# Designing a minibinder against glycerol-3-phosphate dehydrogenase

The target is glycerol-3-phosphate dehydrogenase [NAD(P)+] from Cyanophyceae.

Target sequence: MVASEDVVAAAKVQEIFSSDIFRVYSNQDPIGTELGGTLKNVMAIASGVCDGLQLGTNAKSALLTRALPEMIRIGTELGASRETFFGLSGLGDLIATCYSPLSRNYRVGYGLSEGKTLEQILIELGSTAEGINTANVLIELAQKHRIAIPISRQVYQLINGETTPQEAVKELMARDLKAEFDVLS

Starting binder: DDEDDMTISVTMDDNGIITVTIDFDDGSTITDTFTLEDDRISSAEAERTDKNGNRSIVRAEFQ

Structure prediction before any mutation:
């Protein structure tokens, strides 16, 4: 006997293997899918900074709480559907990238948090990382479209030697406390 | 901006389960749950409840 909640909810359960299936679910918005894949690389740099400073699980959760709205703001301004960023494909890629110590973007952020210069990090990696160029592009795009991109701005400033990891986190935490307070009020 | 009507939260528990909750002003919700194993996502679930209370669930497992 099915509970009345199941009848009202009309829930549909489907178990699916493979990243190809996630791509199928997200193919309805190719702009959003492409931007999600690109924007996650900047957030991975930020996640690496957070881990390299040993700020812990709560700080990373707070970072991701802010990262998703920032990605949505950028994406929708450029013609993406915001729904693409809510799905398992978009969020799954963000989560996997931010928690992967092998990600080149994550390793850039980690190295910056250790006090290495970007040049030193890229030599150690043997290549560049896509999030570096993305951060530079987002600054110009956000200025043109008047988009609030606080995480990406701090990543940009770190990459270009304009701030320190500690100061960047301080700036982001000040805004996170305000947003958290507003939610609790 | 499109996010003005939503409240987003991300939490991670001690078992490596990450939950993303999005609450919209119209009463609809999205809850995405990701299970991490060995620093990789092993499975995910998305539950959507629309403004009329209709629910849908999608699950995926990763290689």
């Amino acid at each position: 006997m099915v509970a009345s909640e199941d009848v009202v909810a009309a829930a549909k359960v489907q178990e699916i293997f493979s990243s190809d299936i996630f791509r199928v679910y997200s193919n309805q918005d190719p702009i959003g899918t492409e931007l999600g894949g690109t924007l996650k690389n900047v957030m991975a740099i930020a996640s690496g900074v957070c881990d390299g400073l040993q700020l812990g699980t709560n700080a990373k959760s707070a970072l991701l709480t802010r990262a998703l709205p920032e990605m949505i703001r950028i994406g929708t301004e450029l013609g993406a559907s915001r729904e693409t960023f809510f799905g398992l494909s978009g969020l799954g890629d963000l989560i996997a990238t931010c928690y992967s110590p092998l990600s080149r973007n994550y390793r850039v952020g980690y190295g910056l948090s250790e006090g290495k210069t970007l040049e030193q990090i890229l030599i150690e990696l043997g290549s560049t990382a896509e999030g570096i160029n993305t951060a530079n592009v987002l600054i110009e795009l956000a200025q043109k479209h008047r988009i609030a991109i606080p995480i990406s701005r701090q990543v940009y400033q770190l990459i270009n030697g304009e701030t320190t990891p500690q100061e960047a986190v301080k700036e982001l935490m000040a805004r996170d406390l305000k947003a958290e307070f507003d939610v609790l009020s | 901006d499109d996010e003005d009507d939503m409240t987003i939260s991300v939490t991670m528990d001690d078992n490596g389960i990450i939950t993303v909750t999005i609450d919209f002003d119209d009463g609809s919700t999205i809850t995405d749950t990701f299970t991490l194993e060995d620093d990789r996502i092993s499975s995910a679930e998305a539950e959507r409840t629309d403004k009329n209370g209709n629910r849908s669930i999608v699950r995926a497992e990763f290689q």

All structures and binding outcomes here are computer predictions rather than measurements.

## The N-terminal loop and the outlying strands

The first variant carries D5V and is built on the starting binder, our initial template (the best design so far). Binder D5 sits in the N-terminal loop and forms a salt bridge with target R82. The mutation is predicted to diminish binding, so D5 stays. The variant cannot be placed reliably on the target, plausibly because valine offers arginine no charged partner.

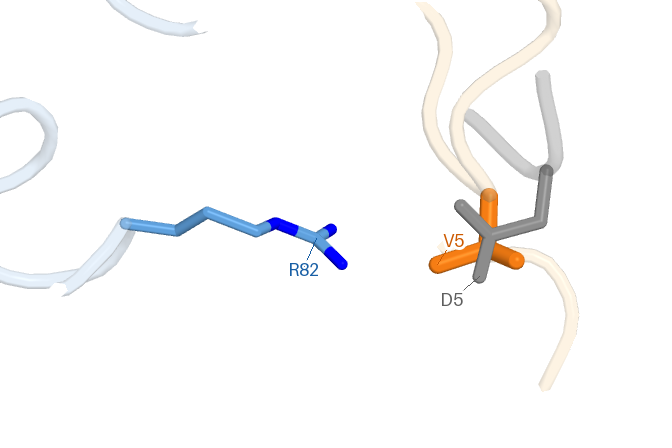
D5V beside target R82, with the old side chain in gray, the new one in orange and the target in blue. In every panel, a dashed line is a polar contact in that particular model; only those that persist from model to model count as bonds in the text.

F62A trims a strand 5 residue that has no stable contact with the target. It is predicted to be neutral, and the template keeps F62. Alanine makes no lasting contact either, suggesting that the ring adds little to the interface.

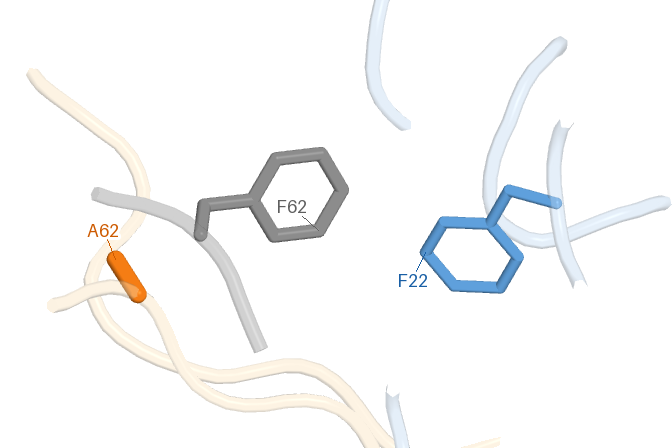
F62A, shown with target F22.

I8M alters strand 1, where the isoleucine rests against target L68 and P69. Predicted affinity rises, and this variant becomes the template. M8 touches target T65 and L68, and the binder shifts: its M6 reaches target P69, and its V10 moves a backbone hydrogen bond from target T65 to S61. Contacts with target T57 and T76 are lost. The flexible, unbranched methionine may let the strand settle better along the target helix.

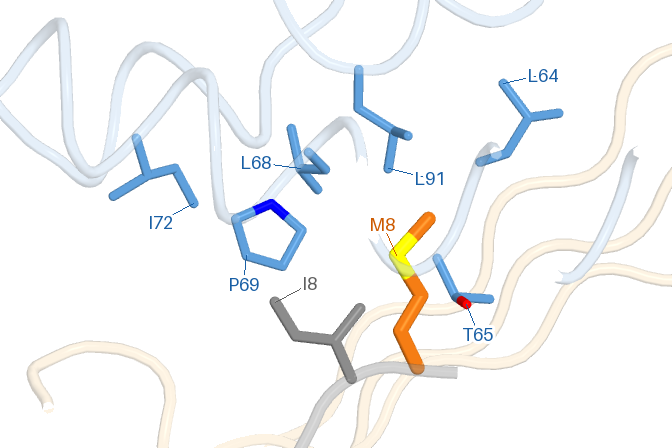
I8M among target L64, T65, L68, P69, I72 and L91.

The next variant combines I41Y and F62L. On strand 4, I41 touches target A96, while binder F62 has no regular partner. The result is a predicted loss, and neither mutation is kept. No dependable bound arrangement emerges. Since position 62 tolerates alanine, crowding by the tyrosine is the likelier cause, although it is not tested alone.

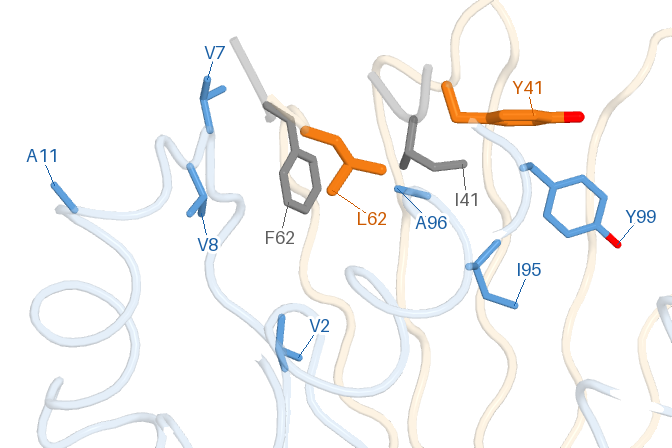
I41Y and F62L, with target residues including V7, A11, I95, A96 and Y99.

## Acidic loops and the hydrophobic face

E3K and F24Y are made together. Loop residue E3 touches target P69 and holds R73 through a salt bridge and a hydrogen bond to its backbone; F24, on binder strand 2, lies against target F86. Predicted affinity falls sharply, leaving the template unchanged. The variant has no reliable placement. Lysine could repel the arginine, and tyrosine could put a hydroxyl into a nonpolar contact.

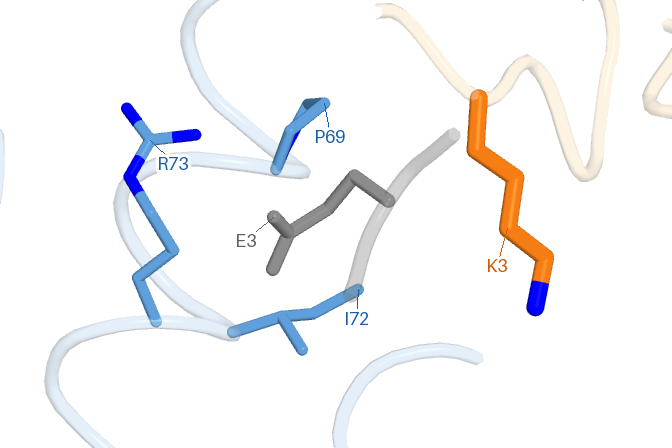
E3K near target P69, I72 and R73, with the variant laid onto the earlier design's pose.

D39L replaces a loop aspartate that touches target P101, while F62V again changes the unengaged strand 5 position. The pair is predicted to be strongly deleterious and is dropped. With no trustworthy complex, contacts cannot explain why. Aspartate often stabilizes tight turns, so leucine may disturb the loop, but the valine could also contribute.

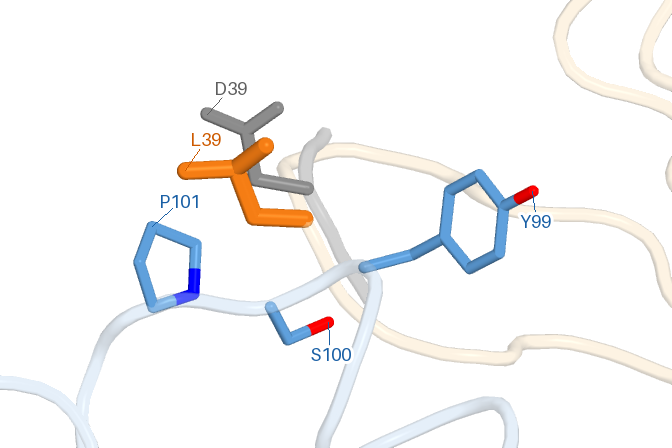
D39L beside target Y99, S100 and P101.

V10I comes with F34Y. On strand 1, V10 touches target S61 and L64 and makes a backbone hydrogen bond to S61; on strand 3, F34 covers target G92 and I95. A large predicted gain brings both mutations into the template. I10 keeps its predecessor's contacts and adds target T65, Y34 retains the same partners, and binder M12 regains target T57 as the binder moves. Isoleucine's extra carbon may fill space along the helix, though the credit cannot be divided between the mutations.

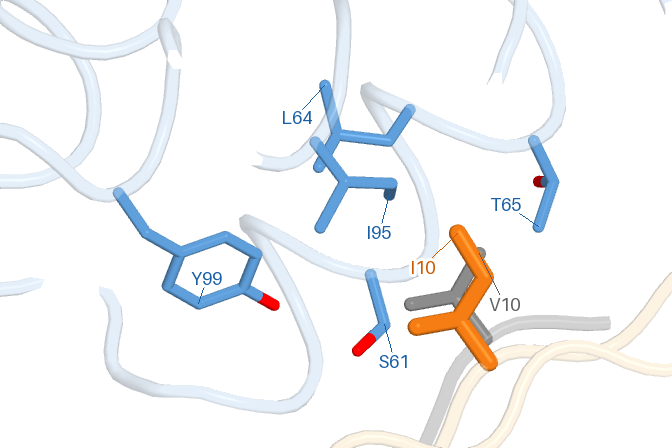
V10I with target S61, L64, T65, I95 and Y99.

## Around target R73, R82 and F86

D1S and D2P remove two negative charges from the binder's tip. D1 has no steady partner, and D2 only grazes target I72, T76 and R82. Together they are predicted to boost binding, and both are carried forward. P2 nestles against target I72 and T76 and makes a backbone hydrogen bond to R82. In the adjusted pose, binder M6 gains target I72 and binder F24 gains target R82. Proline's rigid, nonpolar ring may steady the tip, though the serine's share is unknown.

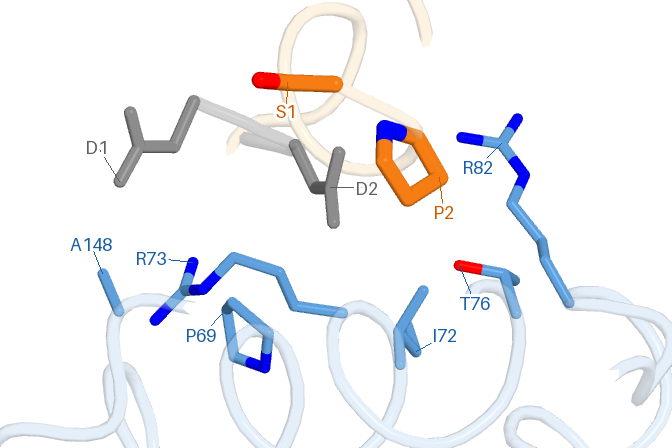
D2P and D1S, with target residues including I72, R73, T76 and R82.

M12V shortens a strand 1 side chain touching target T57 and Y99, and D32H replaces a strand 3 residue that merely brushes target L91. Predicted affinity falls, so the template stands. V12 keeps both partners, while H32 touches target G87, L88 and L91 and hydrogen-bonds to the F86 backbone. Binder R48 gives up its own bond to that backbone for a salt bridge with target E83. The added contacts may not compensate for a smaller residue at 12 or the displaced arginine.

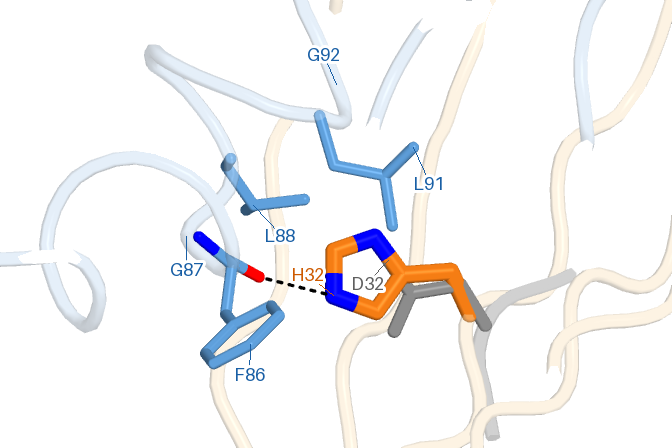
D32H with target F86, G87, L88, L91 and G92.

E3D shortens the acid that touches target P69 and forms a salt bridge with R73. Predicted binding is essentially unchanged, and E3 is retained. Aspartate preserves these interactions, and a shift brings binder P2 against target R73. Either length appears acceptable when the charge remains.

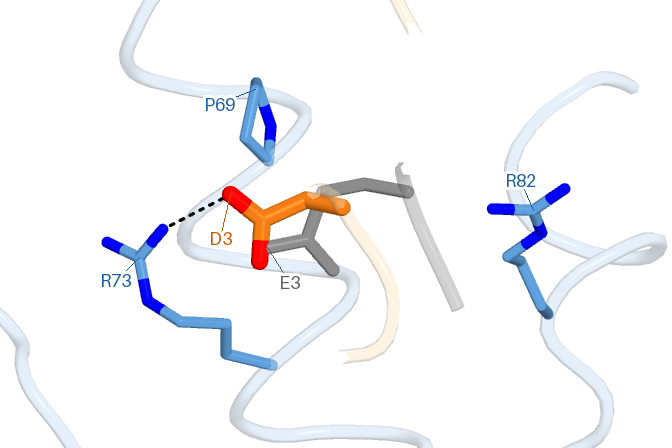
E3D near target P69, R73 and R82.

E3Q removes the charge facing target R73, and R48V replaces the strand 4 arginine bonded to the target F86 backbone. This variant is predicted to diminish binding greatly and is set aside. Q3 still touches target P69 and R73 but forms no salt bridge, and V48 meets target I21 instead of F86. Binder P2 and M6 both lose target I72, and P2 also loses T76. Removing two polar anchors probably loosens the interface, though their separate costs are unknown.

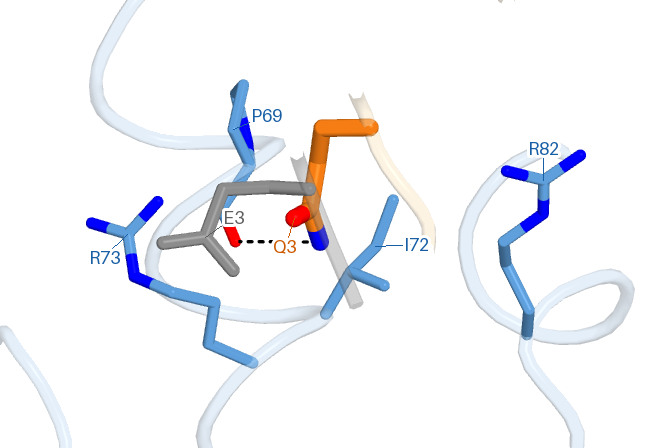
E3Q with target P69, I72, R73 and R82.

M6L is paired with Y34W. M6, on strand 1, lies against target I72 and F86, while binder Y34 covers target G92 and I95. The predicted loss is large, and neither mutation is adopted. No convincing bound structure is obtained. Branched leucine may fit poorly where methionine can bend, or tryptophan may be too bulky against the helix.

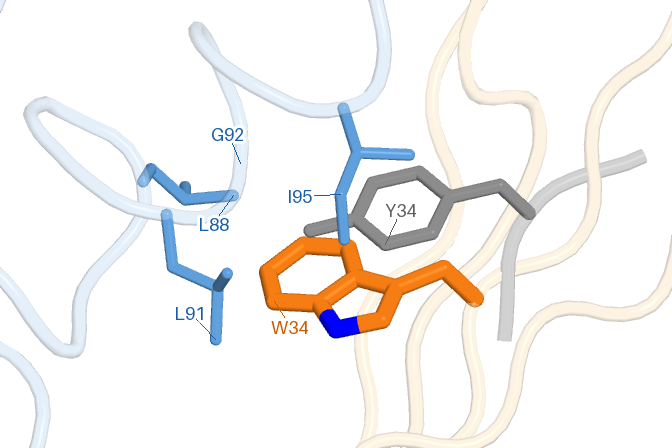
Y34W beside target L88, L91, G92 and I95.

P2D restores the original aspartate where proline touches target I72 and T76, and R48H changes the residue bonded to the target F86 backbone. Predicted affinity falls steeply, and the template is kept. D2 only skims target R82, H48 finds no stable partner, and binder M6 and F24 lose target I72 and R82, respectively. This fits a role for proline in seating the N-terminal loop, but the missing arginine may matter too.

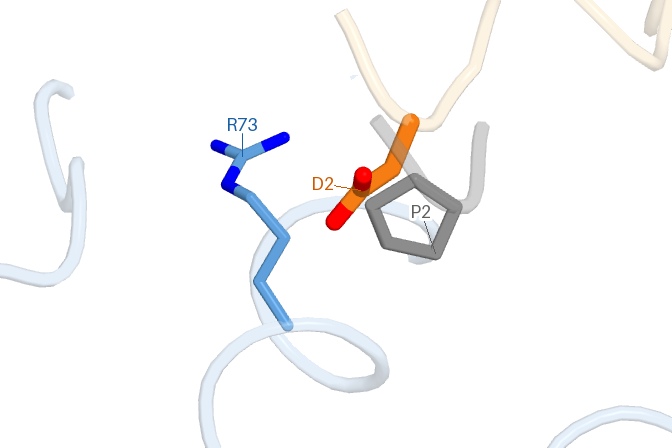
P2D near target R73, with the old binder laid onto the new pose.

## The central strands and the sheet's periphery

I18E and L36I change residues on strands 2 and 3 that both lean on target Y99. The combination is predicted to be highly deleterious and is discarded. The binder shifts, yet both new residues still touch Y99, and E18 even hydrogen-bonds to it. That bond may not repay the cost of stripping water from a carboxylate, and isoleucine's different branching could add strain.

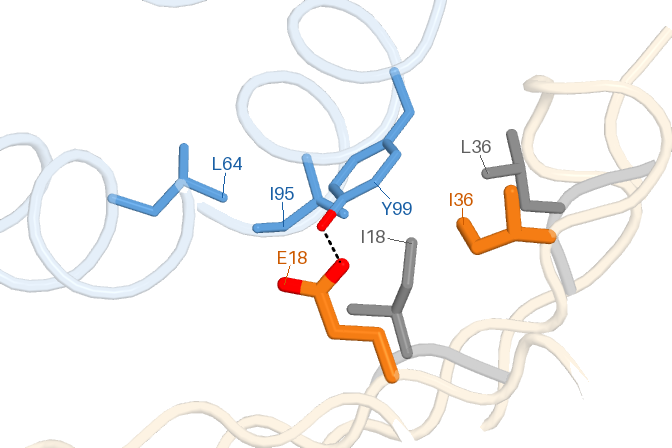
I18E and L36I with target L64, I95 and Y99.

I22P and I30V alter another pair on strands 2 and 3, both in contact with target F86. A large predicted loss follows, so both isoleucines stay. The variant's position on the target is uncertain. Proline lacks the backbone NH used in strand pairing and may distort the sheet, while valine offers the ring less surface.

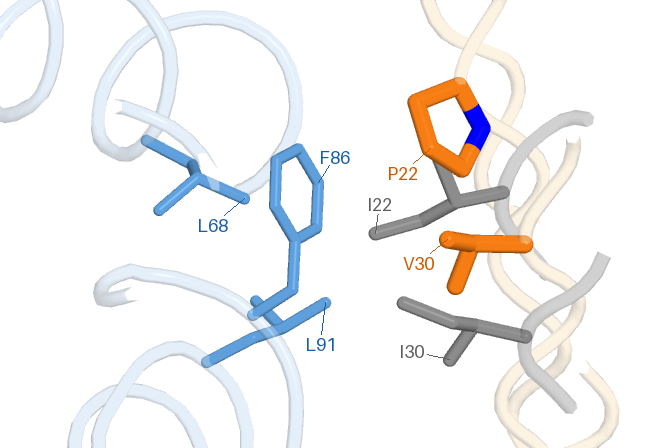
I22P and I30V with target L68, F86 and L91.

S56T adds a methyl group on strand 5, where serine makes only glancing contact with target F22. The mutation is predicted to be neutral and is not carried forward. The pose adjusts and threonine has no persistent partner, consistent with a peripheral position.

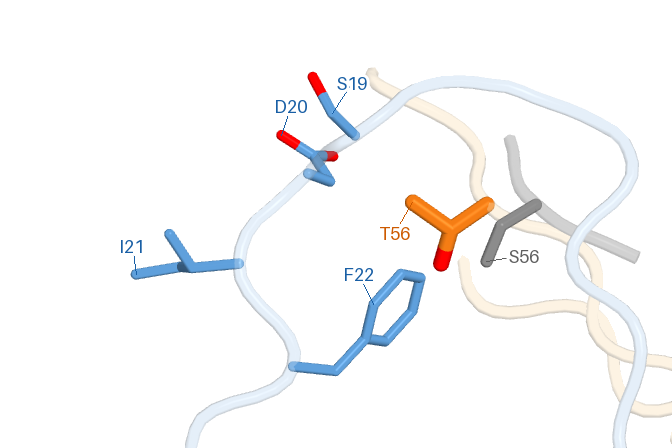
S56T near target S19, D20, I21 and F22.

Y34Q replaces the ring over target G92 and I95, while Q63M changes the binder's unengaged C-terminal residue. The pair is predicted to diminish binding, and the template stands. Q34 touches target I95 and hydrogen-bonds to the G92 and A96 backbones, and M63 reaches target V7. Among other rearrangements, binder M12 loses target T57, and binder R48 again trades target F86 for E83. Polar bonds may be a poor substitute for a flat ring over glycine, though Y34Q is not tested alone.

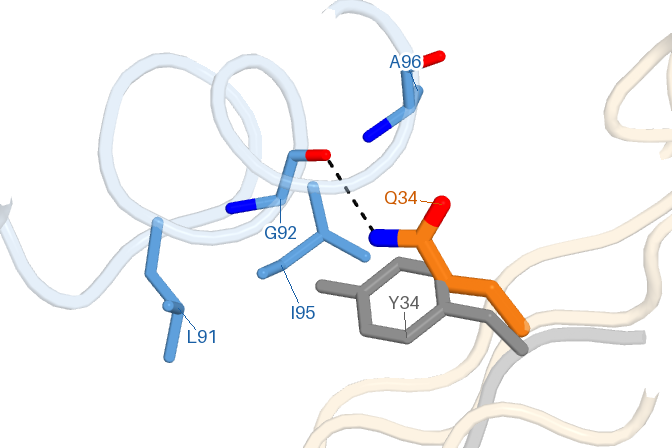
Y34Q with target L91, G92, I95 and A96.

R55E reverses the charge of a strand 5 residue with no regular target contact. Predicted affinity holds about level, and R55 remains. Glutamate is equally unengaged, probably because this position faces solvent.

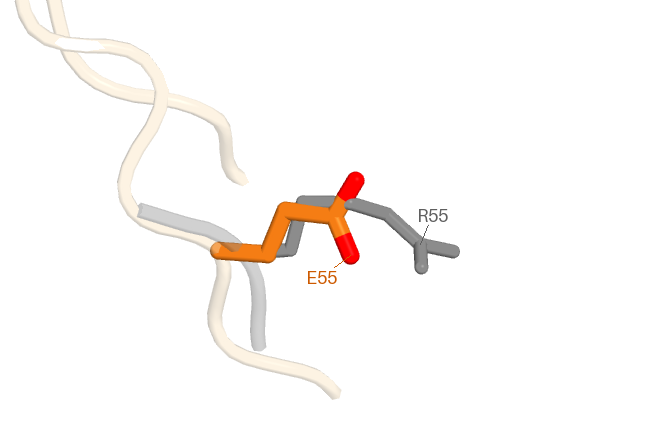
R55E, with no target residue close enough to be drawn.

## What this target wants from a binder

The best design carries D1S, D2P, I8M, V10I and F34Y. Its interface is modelled with confidence, and its predicted binding is far better than that of the starting binder.

Final sequence: SPEDDMTMSITMDDNGIITVTIDFDDGSTITDTYTLEDDRISSAEAERTDKNGNRSIVRAEFQ

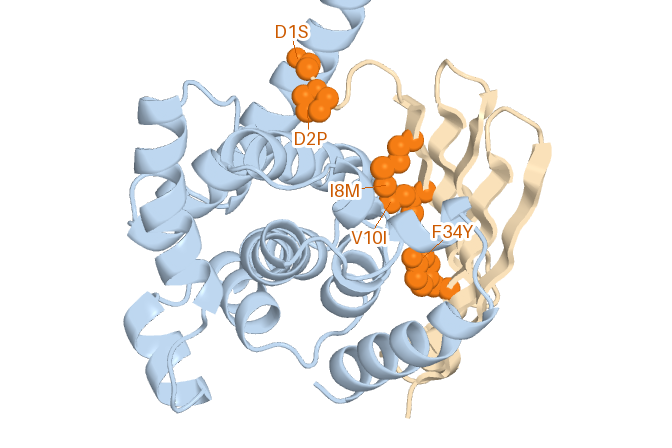
The final complex, with the target in pale blue, the binder in pale orange and side chains that differ from the start as orange spheres.

The predictions favor a largely hydrophobic sheet laid against the target's helices. Along target S61 to L68, that means flexible methionine at binder position 8, the only mutation with a predicted gain on its own, and isoleucine at 10. Nonpolar binder residues M6, I22, F24 and I30 surround target F86, while binder M12, I18, L36 and I41 gather around target Y99. At binder position 34, a tyrosine-sized ring appears to suit target G92 and I95.

Around this core, the predictions favor proline at binder position 2, either acid at 3 for target R73, and aspartate at 5 for target R82. Binder D39 and R48 also seem worth keeping. Every variant that loses the bond from R48 to the target F86 backbone shows a predicted loss, although none isolates it. Binder positions 55, 56 and 62 tolerate the single mutations tried.

The predictions argue against removing the loop acids, placing charge beside target Y99, putting proline in a strand, or enlarging the side chains at 34 and 41 to tryptophan and tyrosine, respectively. Most of these warnings come from paired mutations and remain inferences. New hydrogen bonds alone are a poor guide, since several variants gain them while predicted affinity falls.